# Substitutions in a minibinder against a glyoxalase-domain protein

A tryptophan on one of the target's strands offers its broad aromatic ring to the binder, amid methionines, other aromatics and nearby acidic loops. The target is a glyoxalase/fosfomycin resistance/dioxygenase domain-containing protein from Xanthomonadaceae, and the binder is a helical minibinder of 93 residues. All structures and outcomes here are computed predictions, unverified by experiment.

Target sequence: MPDDWRTVADPGRAAGGSACPRAREGAEVNPNPPVRCTAMAHVADVGRSIAFYEQLGFEAVQTYAPEGRLCWAFLQSGFAGLMVTLADAPIARDAQGVLFYIYFPDIAAKHAELSEKGMEVGPMSHPPYCPDGEFRLLDPDGYCLMLTHA

Starting binder: GVSEEERRLRREFIEKAEKLIEVLERLVKEDTKEAFEEGGRLLKRLYSKYGGRLGAFAPVDYIMEKFKDRLKALREFIETQIEFLKRVIEKFR

In silico complex, binder last:
Amino acid sequence: MPDDWRTVADPGRAAGGSACPRAREGAEVNPNPPVRCTAMAHVADVGRSIAFYEQLGFEAVQTYAPEGRLCWAFLQSGFAGLMVTLADAPIARDAQGVLFYIYFPDIAAKHAELSEKGMEVGPMSHPPYCPDGEFRLLDPDGYCLMLTHA
Amino acid sequence: GVSEEERRLRREFIEKAEKLIEVLERLVKEDTKEAFEEGGRLLKRLYSKYGGRLGAFAPVDYIMEKFKDRLKALREFIETQIEFLKRVIEKFR
Repeated sequence: MPDDWRTVADPGRAAGGSACPRAREGAEVNPNPPVRCTAMAHVADVGRSIAFYEQLGFEAVQTYAPEGRLCWAFLQSGFAGLMVTLADAPIARDAQGVLFYIYFPDIAAKHAELSEKGMEVGPMSHPPYCPDGEFRLLDPDGYCLMLTHA
Repeated sequence: GVSEEERRLRREFIEKAEKLIEVLERLVKEDTKEAFEEGGRLLKRLYSKYGGRLGAFAPVDYIMEKFKDRLKALREFIETQIEFLKRVIEKFR
């Protein structure tokens, strides 16, 4: 079930590296590339974050609650994943520097579903590169989610 | 459908994870900081080998450092990972 997005989306595209010989020499063989990248968002309340992302279709596949205090969770849906961890300091809700893209098989149905649940979803928009649509939603700690068609 | 290569990786993971669970259970019984640190190193080794290919694994170094001075929290982390590994093994069989 691997999704080979790289090959389909950019097949045979050489780096536009005519400008740098050293980049061209190393670009085709990378002996030490990144193998994973997973965000871990600081949140004020891990249980609240779990409940929120579960409404979007994630599952808390791991949680960690030492001495009964929930401190961390891994939220997953297939290959989609994100971690949340209890913040050490107050959260600046209106100053988050990260935006998360989350892709759904049917974004119009998801927009309707979340609207019916009473969530504060942004208006659907249809830019030229995303004719099926996208919309914004804020999570409980002010992280902006861009919800879009897969 | 699961590919033949992924099925092979799952069998390999199951074998290593079962052996690791036995070791982790002994380390939990020892109930010392040093035992939990060893458990963390072993978990990290397994997760580094299989994490990008087989699942959503905990950030062991982060957890162990954050809770390094809380012995009960360290024990509970190892116990949580034992239970997680058992669930993954069940799923992969």

Each variant is compared with the working design, meaning the best sequence so far.

## G55N

Binder Gly55 sits in a loop and makes no lasting target contact. If the binder carried G55N, would its predicted binding get stronger?

Yes, it is predicted to get much stronger, and this variant becomes the working design. Asn55 hydrogen-bonds to target Gln76 and the Gly78 backbone, and rests against Phe79. Binder Phe57 gains contacts with target Arg36, Gln62 and Phe74, while the alanines flanking it lose contacts. The new amide probably anchors the loop in a better arrangement.

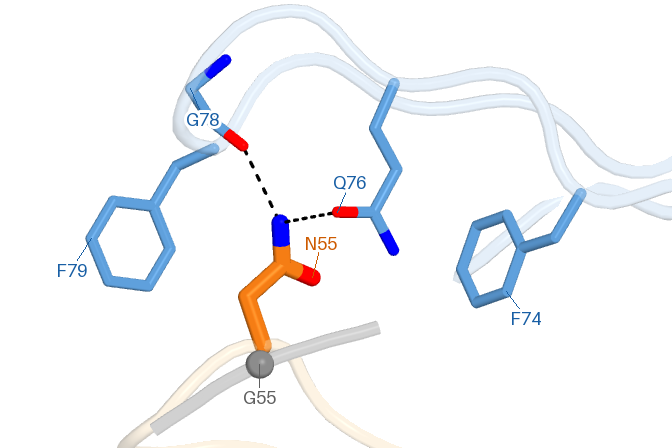
G55N, with the old residue gray, the new one orange, and target Phe74, Gln76, Gly78 and Phe79 blue. Dashes in these pictures mark polar contacts in a single prediction; some don't hold up in repeat predictions, and the text doesn't count them.

## P59M

In the same binder loop, Pro59 nestles among target Met40, Trp72 and Met83. Does P59M compromise recognition of the target?

Yes, predicted recognition is severely compromised. Methionine only grazes Trp72, the binder shifts, and its Asn55 and Phe57 lose contacts. Proline's compact, rigid ring probably fits this patch and shapes the loop in a way a flexible chain cannot.

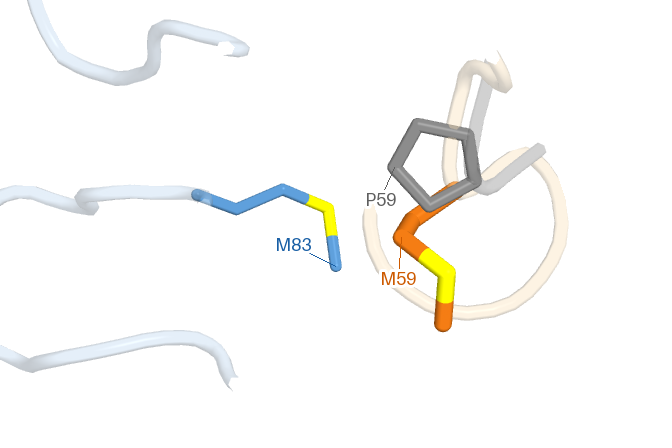
P59M near target Met83, with the earlier binder laid onto the variant's pose.

## I63L

Ile63, on binder helix 3, lies against target Tyr64 and Trp72. Could you say whether I63L is a favourable change for binding?

It is predicted to be neutral, and the working design keeps isoleucine. Leucine touches the same rings, which apparently accept either branching pattern in a hydrophobic side chain of this size.

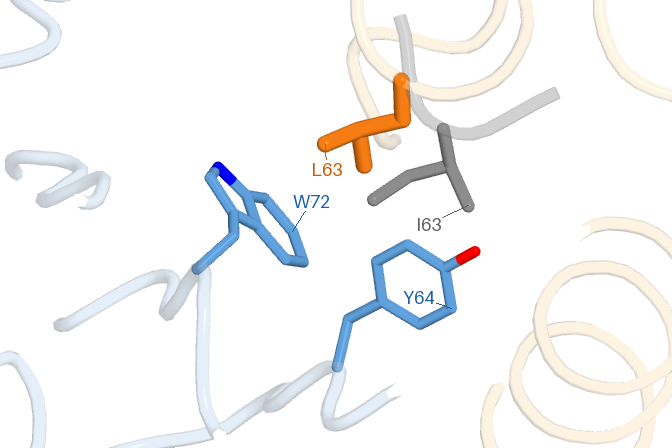
I63L beside target Tyr64 and Trp72.

## K66E

Lys66, also on binder helix 3, forms a salt bridge with target Asp88. So if we introduce K66E, does predicted binding go down?

Yes, it drops sharply in the model, and lysine stays. Glutamate puts a negative charge close to Asp88, probably turning attraction into repulsion.

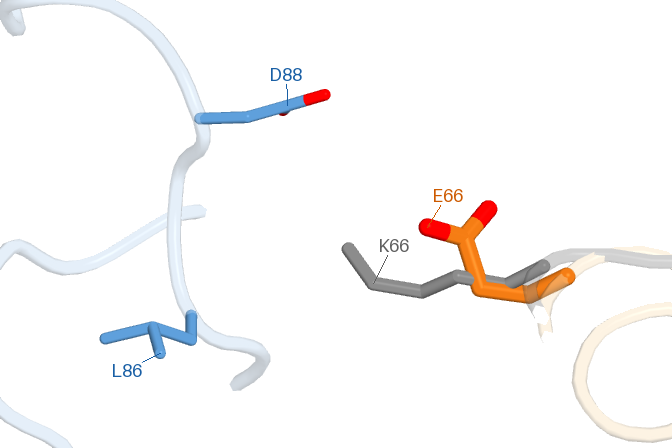
K66E beside target Leu86 and Asp88.

## K72L

On binder helix 4, Lys72 leans against target Glu67. Does K72L raise, lower or preserve predicted binding?

It lowers predicted binding and is set aside. Leucine still touches Glu67, while target Arg36 trades its contact with binder Phe57 for a hydrogen bond to the backbone of binder Gly52. Removing a positive charge beside an acidic residue may account for the cost.

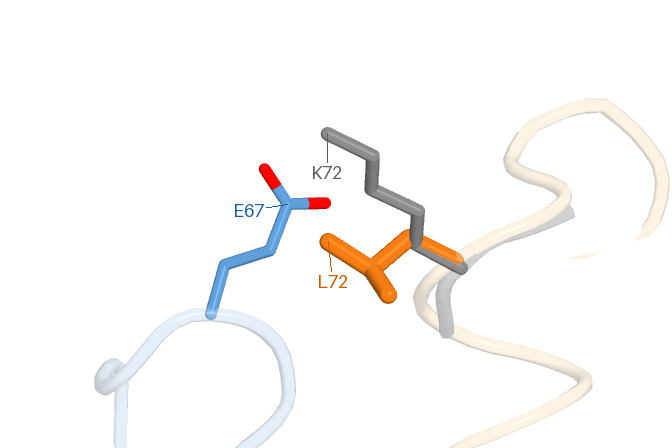
K72L beside target Glu67.

## K66F

Binder Lys66 still pairs with target Asp88. If the binder carried K66F, would its predicted binding get stronger?

No, it is expected to weaken greatly, so lysine remains. The model cannot place this variant reliably, leaving its contacts uncertain. Neither phenylalanine nor glutamate can form the salt bridge, which suggests that the positive charge matters.

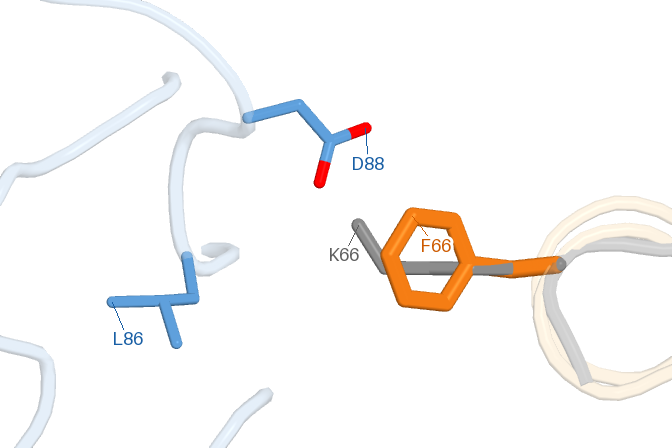
K66F laid onto the earlier design's pose, near target Leu86 and Asp88.

## G51W

Gly51, on binder helix 2, only brushes target Arg36. Does G51W compromise recognition?

Yes, modelled recognition suffers badly, and glycine stays. Tryptophan lies against Arg36, but the pose changes: binder Asn55 loses target Gln76 and Phe79, and binder Phe57 loses target Arg36. The bulky ring seems to make its contact at the expense of the neighbouring loop.

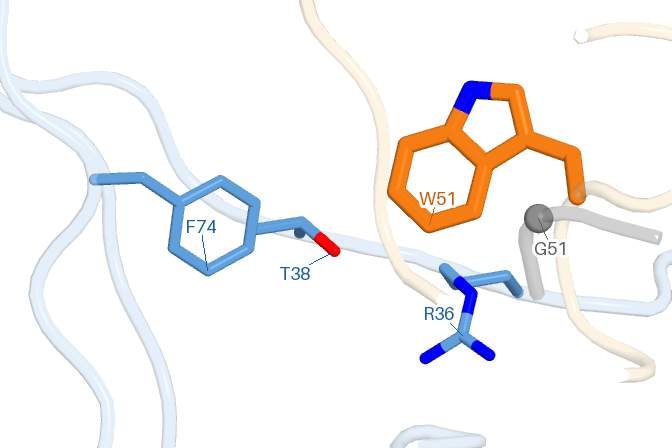
G51W with target Arg36, Thr38 and Phe74.

## F84S

Phe84, on binder helix 4, rests on Gln62 in a target strand. Would you call F84S a favourable change?

No, it is predicted to be highly unfavourable and is not kept. Serine hydrogen-bonds to Gln62, which binder Thr80 now touches too. However, binder Phe57 loses its bond to Gln62 and its contact with target Met83, and binder Ile63 leaves target Trp72. A small polar group apparently cannot replace the ring's broad support.

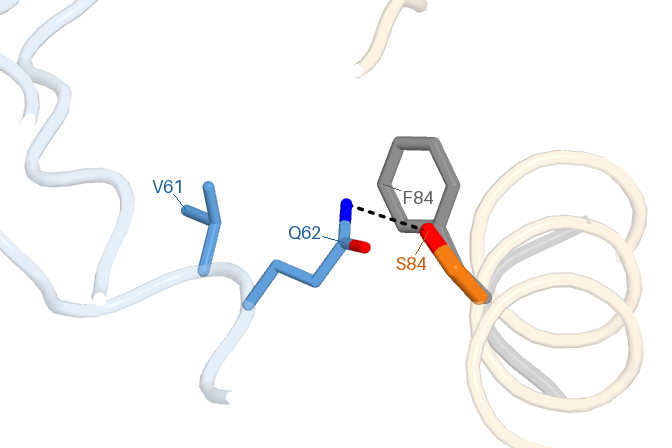
F84S beside target Val61 and Gln62.

## R70H

Arg70, in the loop between binder helices 3 and 4, makes a salt bridge with target Glu67. If we introduce R70H, does predicted binding go down?

Yes, computed binding drops, so arginine remains. Histidine finds no stable partner on the target. Shorter and mostly uncharged at neutral pH, it probably lacks both the reach and the charge for this pairing.

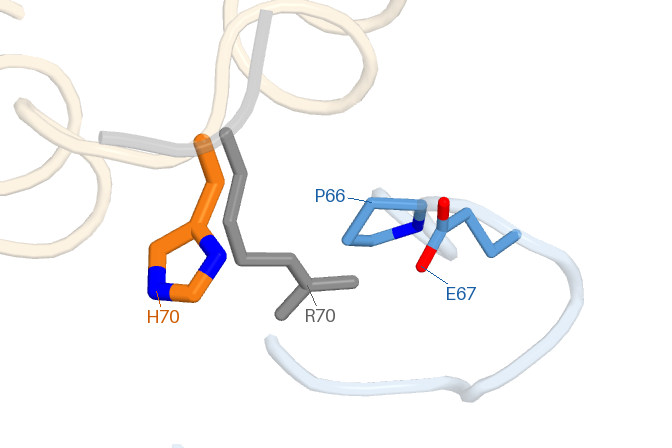
R70H near target Pro66 and Glu67.

## E76R

Glu76, on binder helix 4, touches target Pro66 and hydrogen-bonds to the backbone of target Glu67. Does E76R raise, lower or preserve modelled binding?

It lowers modelled binding, and glutamate stays. Arginine lies against target Tyr64 instead, and binder Lys72 loses target Glu67. A carboxylate can accept a hydrogen bond from a backbone NH, whereas arginine's side chain cannot, which may explain why an acid suits this acidic loop.

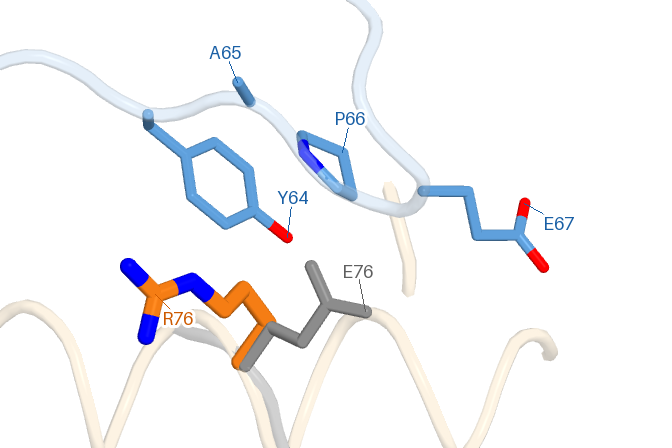
E76R with target Tyr64, Ala65, Pro66 and Glu67.

## N55Y

In its binder loop, Asn55 bonds to target Gln76 and the Gly78 backbone, and touches Phe79. If the binder carried N55Y, would predicted binding get stronger?

No, it is predicted to weaken greatly, and asparagine is retained. Tyrosine holds no lasting contact, the binder moves, and its Phe57 loses the contacts gained with G55N. The large ring probably cannot place its hydroxyl where the short amide makes its bonds.

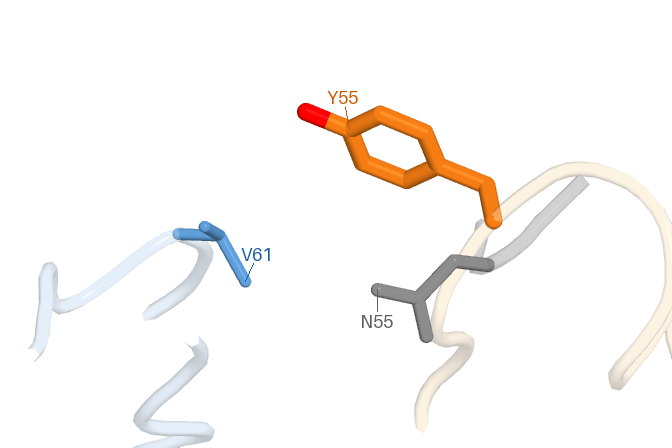
N55Y with target Val61, the earlier binder laid onto the variant's pose.

## Y62F

Tyr62, on binder helix 3, sits against target Met40 and Thr85 and hydrogen-bonds to the latter. Does Y62F compromise recognition?

Yes, predicted recognition is heavily compromised, so tyrosine stays. Phenylalanine keeps both ring contacts but lacks the hydrogen bond, and binder Asn55 loses target Gln76, Gly78 and Phe79. The hydroxyl may help align the binder, with effects well beyond its own neighbours.

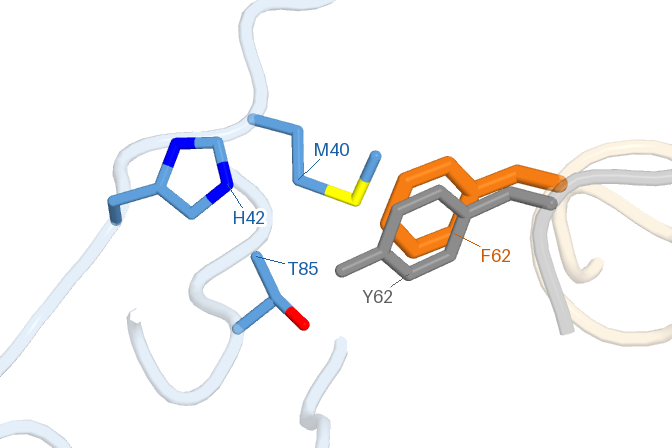
Y62F with target Met40, His42 and Thr85.

## G52A

Gly52, on binder helix 2, has only glancing contact with target Arg36 and Phe79. Could you say whether G52A is favourable for binding?

Yes, it is predicted to be favourable, and it joins G55N in the working design. The Ala52 backbone hydrogen-bonds to target Arg36, which binder Asn55 now touches too, and binder Arg53 meets target Val35. Alanine favours helices more than glycine does, so it may steady this stretch against the target loop.

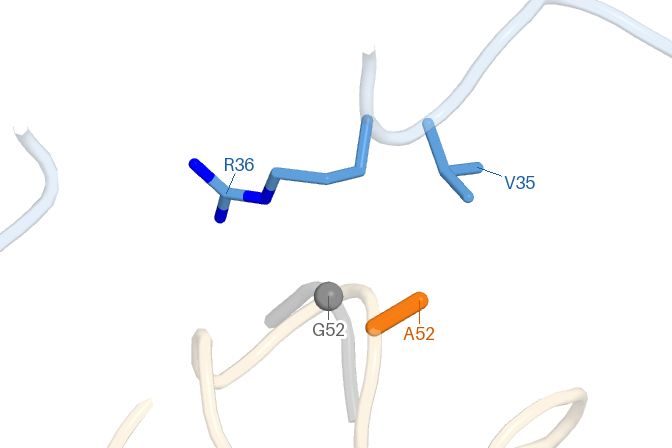
G52A beside target Val35 and Arg36.

## T32S

Thr32 lies in a binder loop with no persistent target contact. So if we introduce T32S, does predicted binding go down?

No, it holds steady in the model, and the working design is unchanged. Serine does not engage the target either, so the missing methyl group probably matters little.

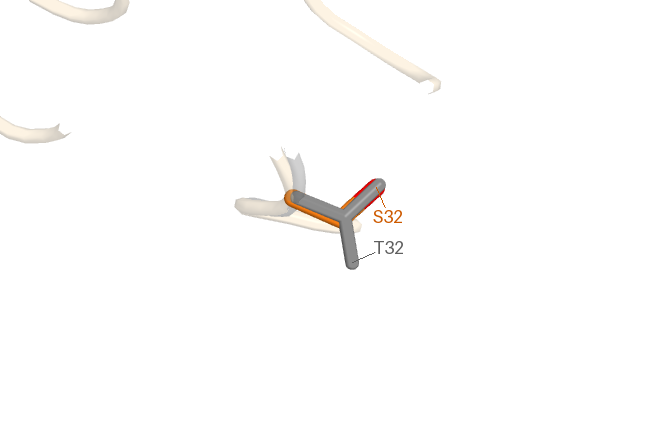
T32S, with no target residue near enough to draw.

## N55F

Binder Asn55 now touches target Arg36 and Phe79, bonds to Gln76 through both backbone and side chain, and bonds to the Gly78 backbone. Does N55F raise, lower or preserve predicted binding?

It lowers predicted binding steeply and is discarded. Phenylalanine merely skims Arg36, the pose shifts, and binder Arg53 and Phe57 lose contacts. As with tyrosine, an aromatic ring seems unable to replace the amide's hydrogen bonds.

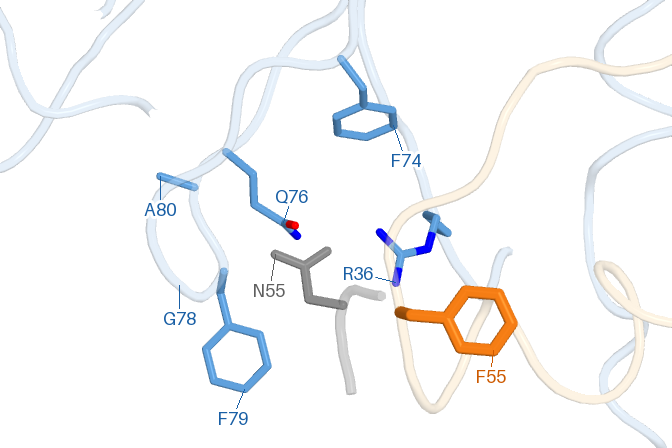
N55F with target Arg36, Phe74, Gln76, Gly78, Phe79 and Ala80.

## E6M

Glu6, on binder helix 1, just reaches target Phe79. Does E6M compromise recognition?

No, predicted recognition is essentially unaffected, and glutamate stays. Methionine's contact with Phe79 is also faint, probably too slight for its hydrophobicity to help.

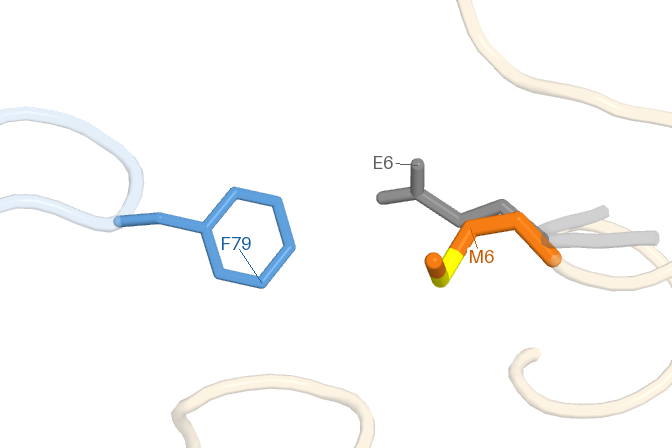
E6M near target Phe79.

## F67E

Phe67, on binder helix 3, fits against target Tyr64, Pro66 and Cys71. If the binder carried F67E, would predicted binding get stronger?

No, it is expected to become much weaker, so phenylalanine remains. Glutamate keeps only the Tyr64 contact. It likely covers this largely nonpolar patch poorly and pays a price for shedding water there.

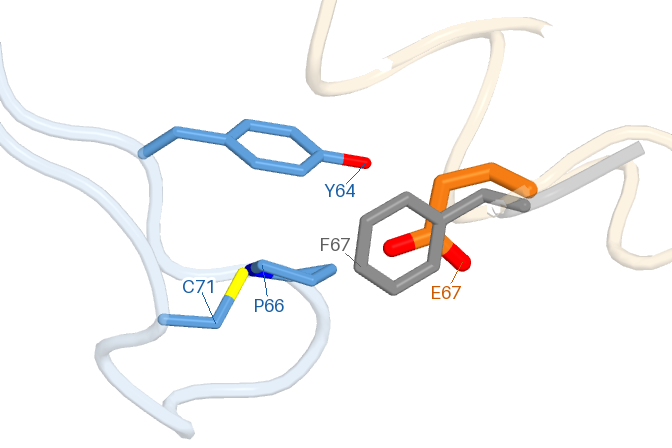
F67E with target Tyr64, Pro66 and Cys71.

## The design carrying G52A and G55N

The best design overall carries G52A and G55N. It is predicted to bind far better than the starting binder, and its interface is modelled with confidence.

Final binder: GVSEEERRLRREFIEKAEKLIEVLERLVKEDTKEAFEEGGRLLKRLYSKYGARLNAFAPVDYIMEKFKDRLKALREFIETQIEFLKRVIEKFR

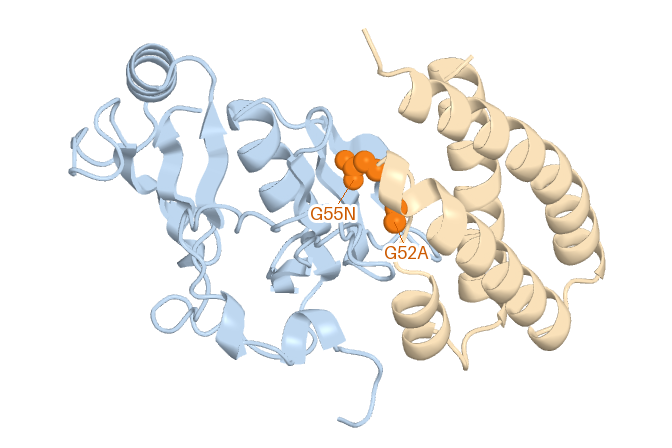
The final complex, with the target pale blue, the binder pale orange, and the G52A and G55N side chains as orange spheres.

## What this target wants from a binder

The predictions favour a hydrophobic centre built from binder Pro59, a side chain such as isoleucine or leucine at 63, and Phe67, together covering the surface around target Trp72 and Tyr64. Beside it, they prefer phenylalanine to serine at binder position 84, over target Gln62.

Around this centre, they favour well-placed polar groups: Asn55 for target Gln76 and Gly78, the Tyr62 hydroxyl for target Thr85, and Glu76 for the backbone of target Glu67. Positive side chains are preferred at binder position 66, facing target Asp88, and at 70 and 72, facing target Glu67. Alanine suits binder position 52 better than glycine.

The predictions argue against bulky rings at binder positions 51 and 55, a flexible chain at 59, and acids at 66 or 67. The substitutions tried at the peripheral positions 6 and 32 make little predicted difference.